The target, a putative quinol monooxygenase from an uncultured Oscillibacter species: MIILHVSYTLKDPRQRSFFCAALAEEGVLSATRREEGCREYRLFFPADREEEAFLLEIWDDPVSMAAHKATKQFYRLQELKTGYVLATAVKKYELPGIAH

The starting binder, an antibody Fv: VH: QVQLQQPGAELVRPGASVKLSCKASGYTSRFPALNWFKQRPDQGLEWIGRIYTKFDLTHYNQKFKDKAILTVDRSSSTAYMQLSSLTSEDSAVYYCTRTEYDLQTDKITDYWGQGTSVTVSS VL: DVVMTQTPLSLPVSLGDQASISCRSSQTRNPNFPFLNFHWYLQKPGQSPKLLIYKVSNRDSGVPDRFSGSGSGTDFTLKISRVEAEDLGVYFCSQGLFPPHTFGGGTKLEIK

Computed backbone of the complex, before any changes:
């Protein structure tokens, strides 16, 4: 199981709102959630960082993540980042699967 | 089928305000984001702004931030643009538009209203 | 803002001719992003603009295959292999990657 903590730094809280609204409206978030091996794909606004957006990703395995990076929703995310995002930071955690 | 219905013409006096409507019909999902454009014969097409109806969020072109106010009435599926302090420079055709992107098919579907011709009498 | 520069402004043709319209953007695309938000529109007299080509080279539904789009770097081209009377009007290129969305000044395709 792979967990990604993705932090986006934007110019200001308005640009943050525009970036996240565009992702939602264009179906980038919903299309990614429907991918095989995607357990979680969710955007948050940190309460104390108004210029920052946080993306939580949880993937079954490296194969699912590799497949994700070839999708049209992934490329559309990269295009939107070019105009809105000043910096991207990624923390990756590899964990064994969780039994129910 | 999605349709965007706009009134054909508005005649207004300088210094007044006008509220242009765009009624959306024929969609099967939540009321979508809409764009507004201005077209003058000598200056082509200009983007005024986009309203994200899901988030009550409006992204204005900075050129129009003090000229236009975009709103939506979800109960009637009608978007509005109010133009204020009208001058002859505001005489144009105004379009509301919607672009749908289907990420599965990589297909874009583009919908344009018929446009409203605004004439500011001088 | 991204400036879109269109040439020619007027393109007189005979029916059956090949036509070519150029558009240049003021910004280079990022080579790491294969999908571009550069589009072509056709506006006939008294009508609203209609999408013709999206993302550089994809024809909109119902657009004949005599229309083709291509692009490299900042330069984009619309070609019509055999102009028909229904093709006459004003052609616009546009970019919609980021606001403000911007358009070229237009090219009027007209009969000689």
């Amino acid at each position: 199981m792979i967990i990604l903590h993705v932090s986006y730094t934007l110019k200001d809280p308005r640009q943050r709102s525009f970036f996240c609204a565009a992702l939602a409206e264009e179906g980038v978030l919903s299309a990614t959630r429907r991918e095989e091996g995607c357990r979680e794909y969710r955007l948050f606004f940190p309460a104390d960082r108004e210029e920052e957006a946080f993306l939580l990703e949880i993937w079954d395995d490296p194969v699912s993540m590799a497949a994700h990076k070839a999708t049209k929703q992934f490329y559309r995310l990269q295009e939107l980042k070019t105009g809105y995002v000043l910096a991207t930071a990624v923390k990756k955690y590899e964990l064994p699967g969780i039994a129910h | 089928q999605v349709q965007l219905q706009q009134p054909g013409a508005e005649l207004v006096r300088p210094g007044a305000s006008v509220k242009l409507s765009c009624k959306a019909s024929g969609y099967t999902s939540r009321f979508p984001a809409l764009n507004w454009f201005k077209q003058r014969p000598d200056q082509g097409l200009e983007w005024i702004g986009r309203i994200y109806t899901k988030f009550d969020l409006t992204h204005y072109n900075q050129k129009f931030k003090d000229k236009a106010i975009l709103t939506v009435d979800r109960s009637s599926s009608t978007a509005y643009m109010q133009l204020s302090s009208l001058t002859s420079e505001d005489s144009a055709v105004y379009y509301c538009t919607r672009t749908e992107y289907d990420l599965q098919t990589d297909k874009i579907t583009d919908y344009w209203g018929q446009g409203t011709s605004v004439t500011v009498s001088s | 803002d991204v400036v879109m520069t269109q040439t020619p402004l007027s393109l007189p043709v005979s029916l059956g001719d090949q036509a070519s319209i150029s558009c240049r953007s003021s910004q280079t695309r990022n080579p790491n992003f294969p999908f571009l938000n550069f589009h072509w529109y056709l506006q006939k007299p008294g009508q609203s603009p209609k999408l013709l080509i999206y993302k550089v080279s994809n024809r909109d539904s119902g657009v004949p295959d005599r229309f083709s789009g291509s692009g490299s770097g900042t330069d984009f081209t619309l070609k019509i292999s055999r102009v028909e009377a229904e093709d006459l009007g004003v052609y616009f290129c546009s970019q919609g990657l980021f606001p403000p969305h911007t358009f070229g000044g237009g090219t009027k395709l007209e009969i000689k």

The site is mostly helical, covering stretches from S17 to A31 and from K72 to Y84. Residues marked heavy or light are the binder's, numbered sequentially along each chain; all others are the target's. Structures and outcomes alike come from prediction rather than measurement, so real binding may differ.

The first variant, light P34->I with light F35->I in CDR-L1, ranks lower than the starting design. Neither position has a steady target contact before or after. Elsewhere, heavy A33 no longer packs against E25 and heavy D106 leaves K72, while heavy Y52 reaches F18 and heavy Y101 reaches R76. Replacing a rigid proline and its aromatic neighbour may reshape the loop and shift the pose. The starting design remains the incumbent, the best so far.

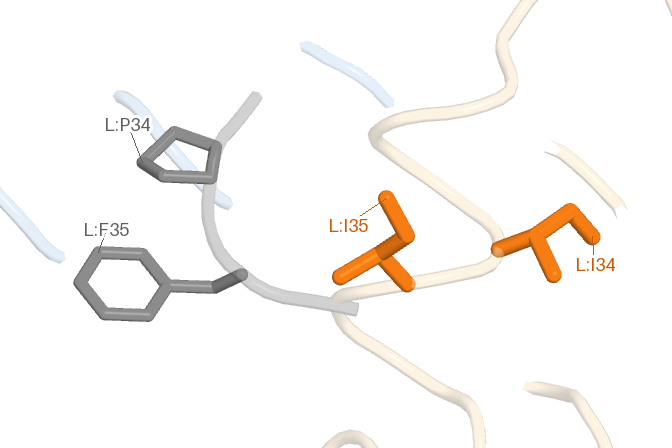
Light P34->I and F35->I, with the old binder laid onto the new pose, old side chains gray and new ones orange; target residues, blue in these close-ups, are too distant to appear. These views use one predicted model apiece and draw its polar contacts as dashes; some don't hold up in repeat predictions, and the text doesn't count them.

Heavy L57->I with light F35->L ranks far lower. Heavy L57, in CDR-H2, lies against S17 and F18 in the incumbent, where light F35 has no steady contact. The variant cannot be placed reliably on the target, so its contacts are unknown. Isoleucine branches closer to the backbone and may fit that surface poorly, but either edit could be responsible.

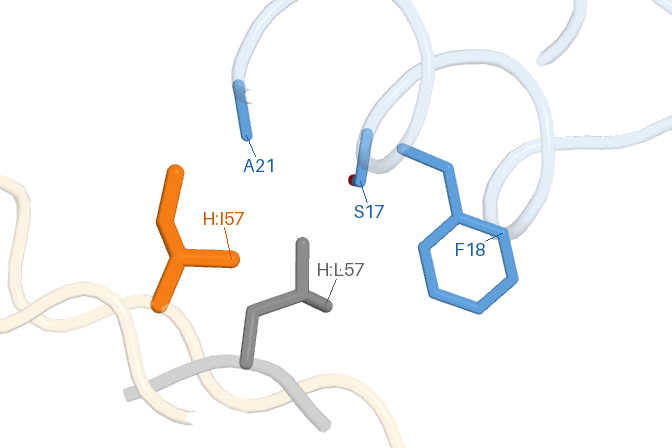
Heavy L57->I, with target S17, F18 and A21.

Light F33->L with light F35->D leaves predicted binding about the same. The ring of light F33 rests on Q78 and T82, whereas the leucine only grazes T82, and the new aspartate brushes E79. That ring seems dispensable in this pairing, but the incumbent stays.

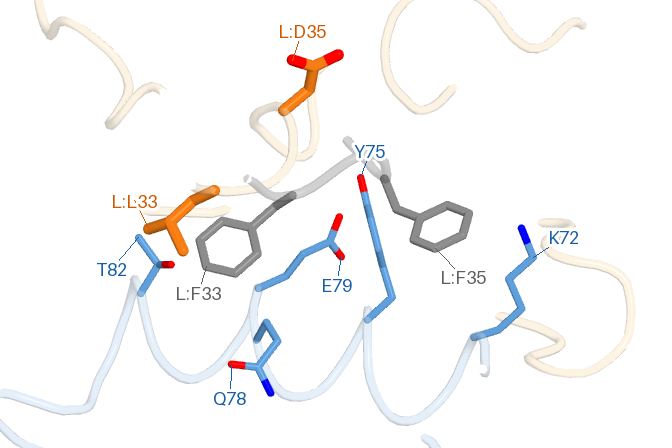
Light F33->L and F35->D, with target K72, Y75, Q78, E79 and T82.

Light F98->L, in CDR-L3, brings a predicted gain. The phenylalanine covers T82, G83 and Y84; the leucine keeps G83 and Y84 and trades T82 for L80. A smaller, branched hydrophobic side chain probably settles more easily against this nonpolar patch. The variant becomes the incumbent.

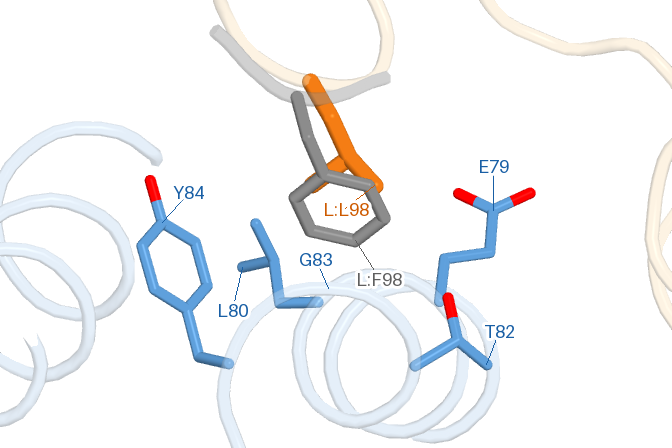
Light F98->L, with target E79, L80, T82, G83 and Y84.

With heavy D110->E, in CDR-H3, predicted binding is weaker. Neither acid holds a target contact, yet light L97 loses its backbone hydrogen bond to R76 and light L98 comes away from L80. The longer side chain may disturb how the loops sit together, though the contacts do not show how. The edit is dropped.

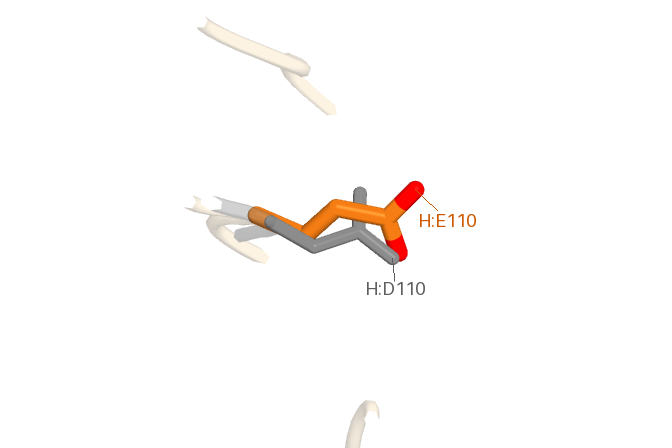
Heavy D110->E, with no target residue near enough to draw.

Heavy K54->R with light L36->T ranks higher. In CDR-H2, the lysine has no steady contact, but the arginine forms a salt bridge with E25 and a hydrogen bond to the backbone of A24. Its broad guanidinium group suits an acid and a carbonyl lying close together. Light 36 skims E79 as either residue, while neighbouring light N37 gains a hydrogen bond to E79. Either edit could supply the gain, and both enter the incumbent.

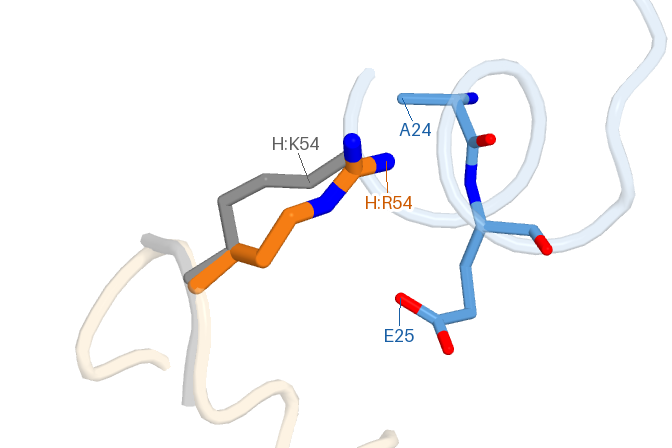
Heavy K54->R, with target A24 and E25.

Heavy Y52->K with light F33->N produces a large predicted loss. In the incumbent, heavy Y52 spreads over A21, A22 and E25, and light F33 meets Q78 and T82. No dependable pose emerges for the variant. Lysine might complement the charge of E25, but it cannot offer the alanines a flat ring. Since both aromatics go at once, their shares of the loss are unknown.

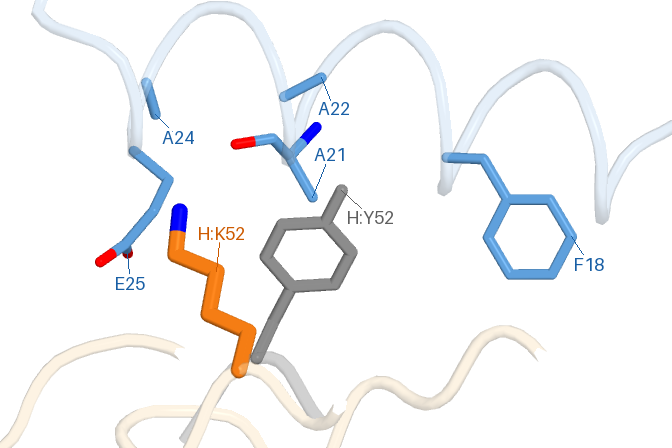
Heavy Y52->K, with the variant laid onto the earlier design's pose, beside target F18, A21, A22, A24 and E25.

Predicted binding is weaker for heavy P32->K with light N37->E. Heavy 32, in CDR-H1, only grazes E25 either way. Light 37 exchanges its hydrogen bond to E79 for a salt bridge with R76, and heavy L103 also reaches R76. However, light L97 loses its backbone bond to that arginine, heavy H59 leaves Y84, and heavy Y101 leaves E26. The new charge pair may compete with existing contacts, or losing the proline may loosen CDR-H1. Neither edit is kept.

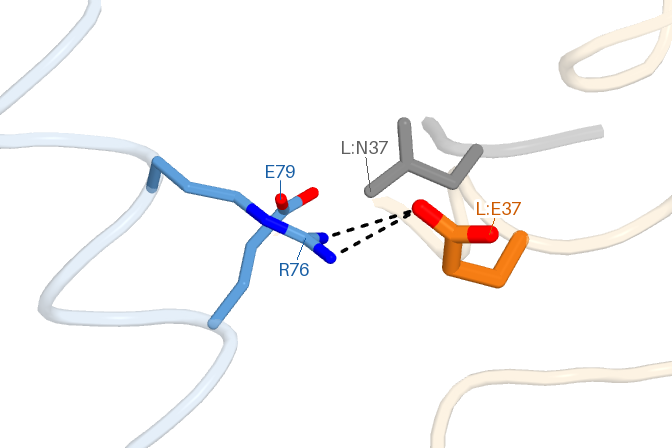
Light N37->E, with target R76 and E79.

Heavy A33->Y with light F33->Y ranks far below the incumbent. Heavy A33, in CDR-H1, nestles against E25 and hydrogen-bonds to it through the backbone; the tyrosine keeps the contact but loses the bond. Light Y33 shifts from Q78 and T82 to Y75 and Q78, light L98 loses Y84, and heavy F55 picks up E25. Bulk at heavy 33 plausibly holds the backbone away from the acid, although the light edit may contribute.

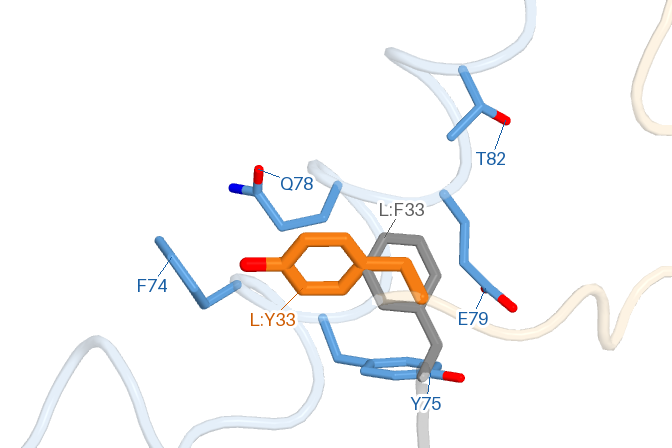
Light F33->Y, with target F74, Y75, Q78, E79 and T82.

Heavy P32->F with light L97->Y ranks about level. Heavy 32 still just brushes E25. In CDR-L3, the tyrosine preserves the leucine's backbone bond to R76 and its contact with E79, and adds a hydrogen bond to T82, while light L98 loses Y84. These changes may offset one another, and the incumbent stands.

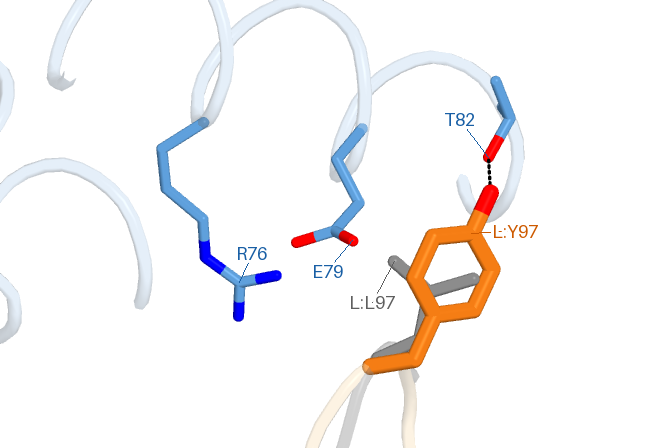
Light L97->Y, with target R76, E79 and T82.

Light G96->E makes no clear difference to predicted binding. This CDR-L3 position has only a glancing contact with R76 before and after, so the added acid forms no salt bridge. Light N37 loses its bond to E79 and light L98 loses Y84, at no evident net cost. The glycine stays.

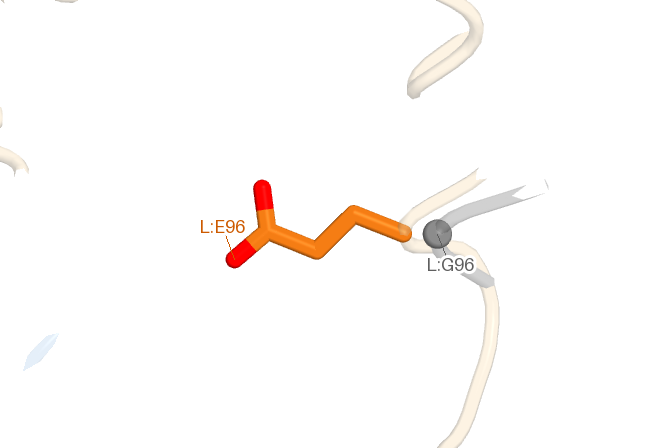
Light G96->E, with no target residue near enough to draw.

Light L98->K gives a predicted loss. Of the leucine's partners, L80, G83 and Y84, the lysine retains only G83. Light P99 moves against Y84, but light L97 loses its backbone bond to R76. A charged, flexible side chain appears to be a poor match for this nonpolar patch, and the leucine is retained.

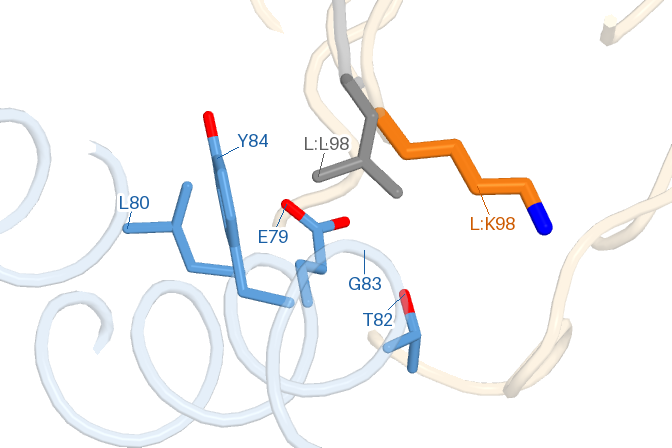
Light L98->K, with target E79, L80, T82, G83 and Y84.

Heavy H59->F with light L98->Y ranks much lower. Heavy H59, in CDR-H2, spans F18 and Y84, but the phenylalanine reaches only F18; light Y98 keeps only G83. Heavy A33 loses its bond to E25, heavy L57 leaves F18 and heavy D106 leaves K72, while heavy Y52 gains F18 and heavy Y101 and L103 gain R76. Such widespread change suggests that larger rings near Y84 displace the binder, though the two edits cannot be separated.

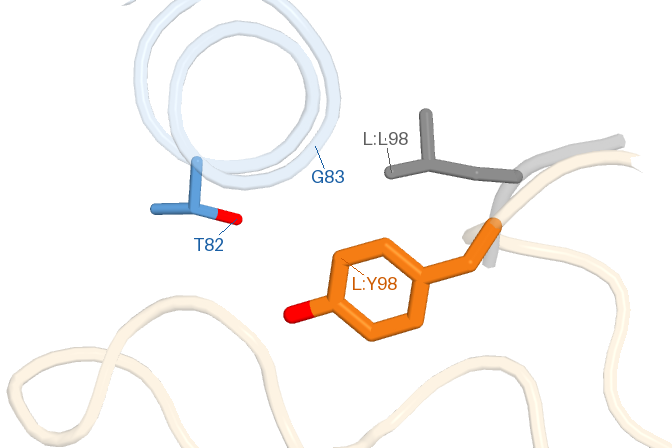
Light L98->Y, with the old binder laid onto the new pose, beside target T82 and G83.

Heavy H59->Y alone makes predicted binding far weaker. The tyrosine holds F18 but loses Y84, as phenylalanine does. Heavy Y52 leaves A22, and the hydrogen bonds from light N37 to E79 and light L97 to R76 disappear. Heavy Y101 and L103 meet R76 and light L97 meets L80, evidently without compensating. Histidine's compact, polar ring seems to fit between F18 and Y84 better than a six-membered one, and it stays.

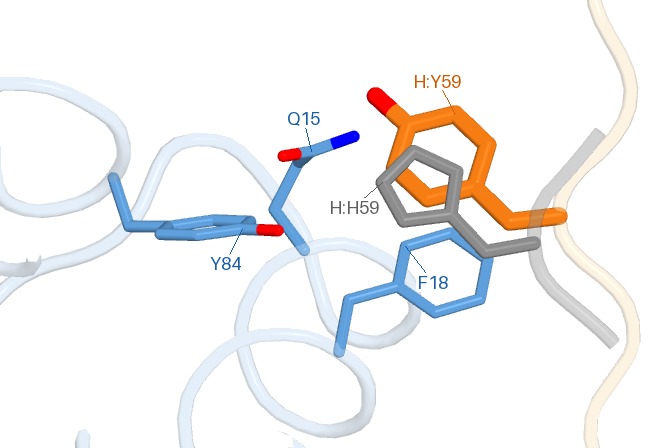
Heavy H59->Y, with target Q15, F18 and Y84.

Heavy T58->A with heavy L103->I yields a predicted gain. In CDR-H2, the threonine skims R14 and F18, and the alanine only F18. In CDR-H3, the leucine by now lies against G27 and A31; isoleucine keeps both and adds Q73. Its branching may better fill the space between the two helical stretches, though neither edit is tested alone. Heavy Y101 loses E26 and light N37 its bond to E79, yet the variant becomes the incumbent.

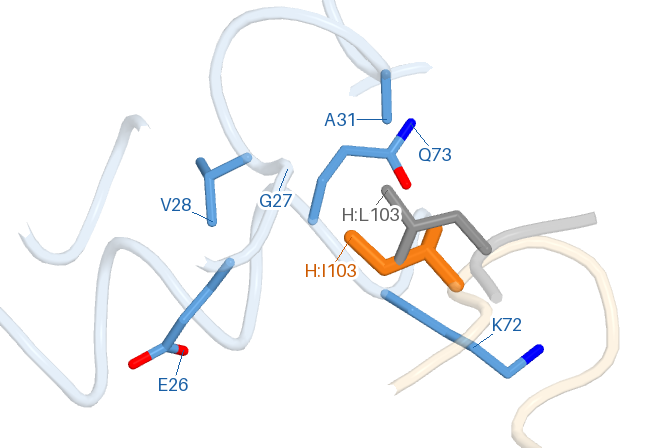
Heavy L103->I, with target E26, G27, V28, A31, K72 and Q73.

For heavy F31->P, the ranking is essentially unchanged. Neither residue at this CDR-H1 position makes steady contact with the target, and the loop apparently tolerates the stiffer backbone. The edit is not carried forward.

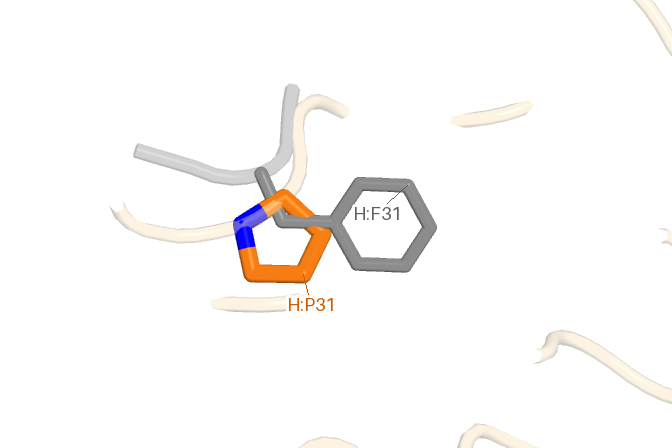
Heavy F31->P, with no target residue near enough to draw.

Heavy Q104->D also ranks level with the incumbent. The CDR-H3 glutamine grazes A31, while the aspartate forms a salt bridge with R34. At the edge of the site, this charge pair may earn little more than it costs in lost contact with water. The glutamine stays.

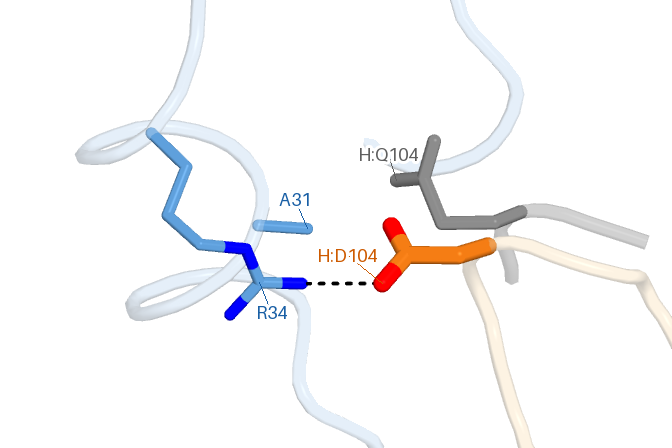
Heavy Q104->D, with target A31 and R34.

Light N37->S leaves predicted binding much as it is. The asparagine now only brushes R76 and E79, and the shorter serine has no steady contact, so there is probably little to lose. The incumbent is unchanged.

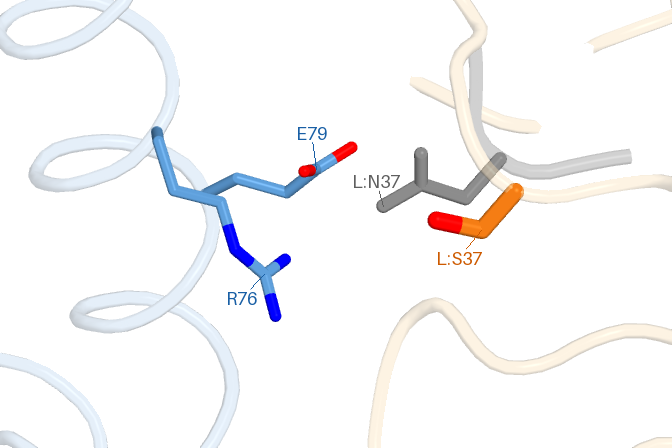
Light N37->S, with target R76 and E79.

The best design overall carries heavy K54->R, T58->A and L103->I, with light L36->T and F98->L. It ranks far above the start, and its interface is predicted with confidence.

Its sequence: VH: QVQLQQPGAELVRPGASVKLSCKASGYTSRFPALNWFKQRPDQGLEWIGRIYTRFDLAHYNQKFKDKAILTVDRSSSTAYMQLSSLTSEDSAVYYCTRTEYDIQTDKITDYWGQGTSVTVSS VL: DVVMTQTPLSLPVSLGDQASISCRSSQTRNPNFPFTNFHWYLQKPGQSPKLLIYKVSNRDSGVPDRFSGSGSGTDFTLKISRVEAEDLGVYFCSQGLLPPHTFGGGTKLEIK

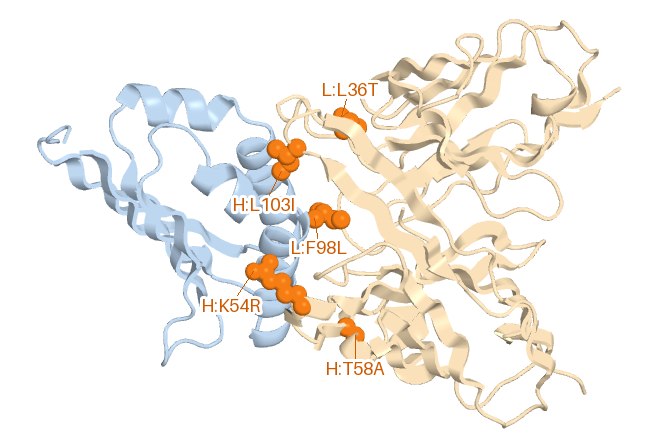
The whole final complex, with the target pale blue, the binder pale orange and side chains that differ from the start as orange spheres.

Along the target's S17 to E25 stretch, the predictions favor aromatic and aliphatic cover: heavy Y52 and F55 over the alanines, and heavy L57 against S17 and F18. E25 is best served by a small residue at heavy 33 that allows a backbone hydrogen bond, with an arginine nearby. In the final model that salt bridge comes from heavy R30 rather than heavy R54, so the exact pairing is uncertain.

Elsewhere they favor histidine at heavy 59 between F18 and Y84, leucine at light 98 against L80 and G83, and isoleucine at heavy 103 against G27, A31 and Q73. Light 97 supplies a backbone bond to R76 as either leucine or tyrosine. Heavy D106 meets K72, and light F33, P34 and F35 line the helix from K72 to T82, although light 33 and 35 tolerate some change.

The predictions argue against larger rings at heavy 59, lysine or an aromatic at light 98, and lengthening heavy D110, even though it makes no steady target contact. Less certainly, because the evidence comes from paired edits, they discourage bulk at heavy 33 and replacing heavy Y52 or L57. An added salt bridge does not ensure stronger predicted binding; close-fitting side chains that preserve the backbone bonds to E25 and R76 are the better guide.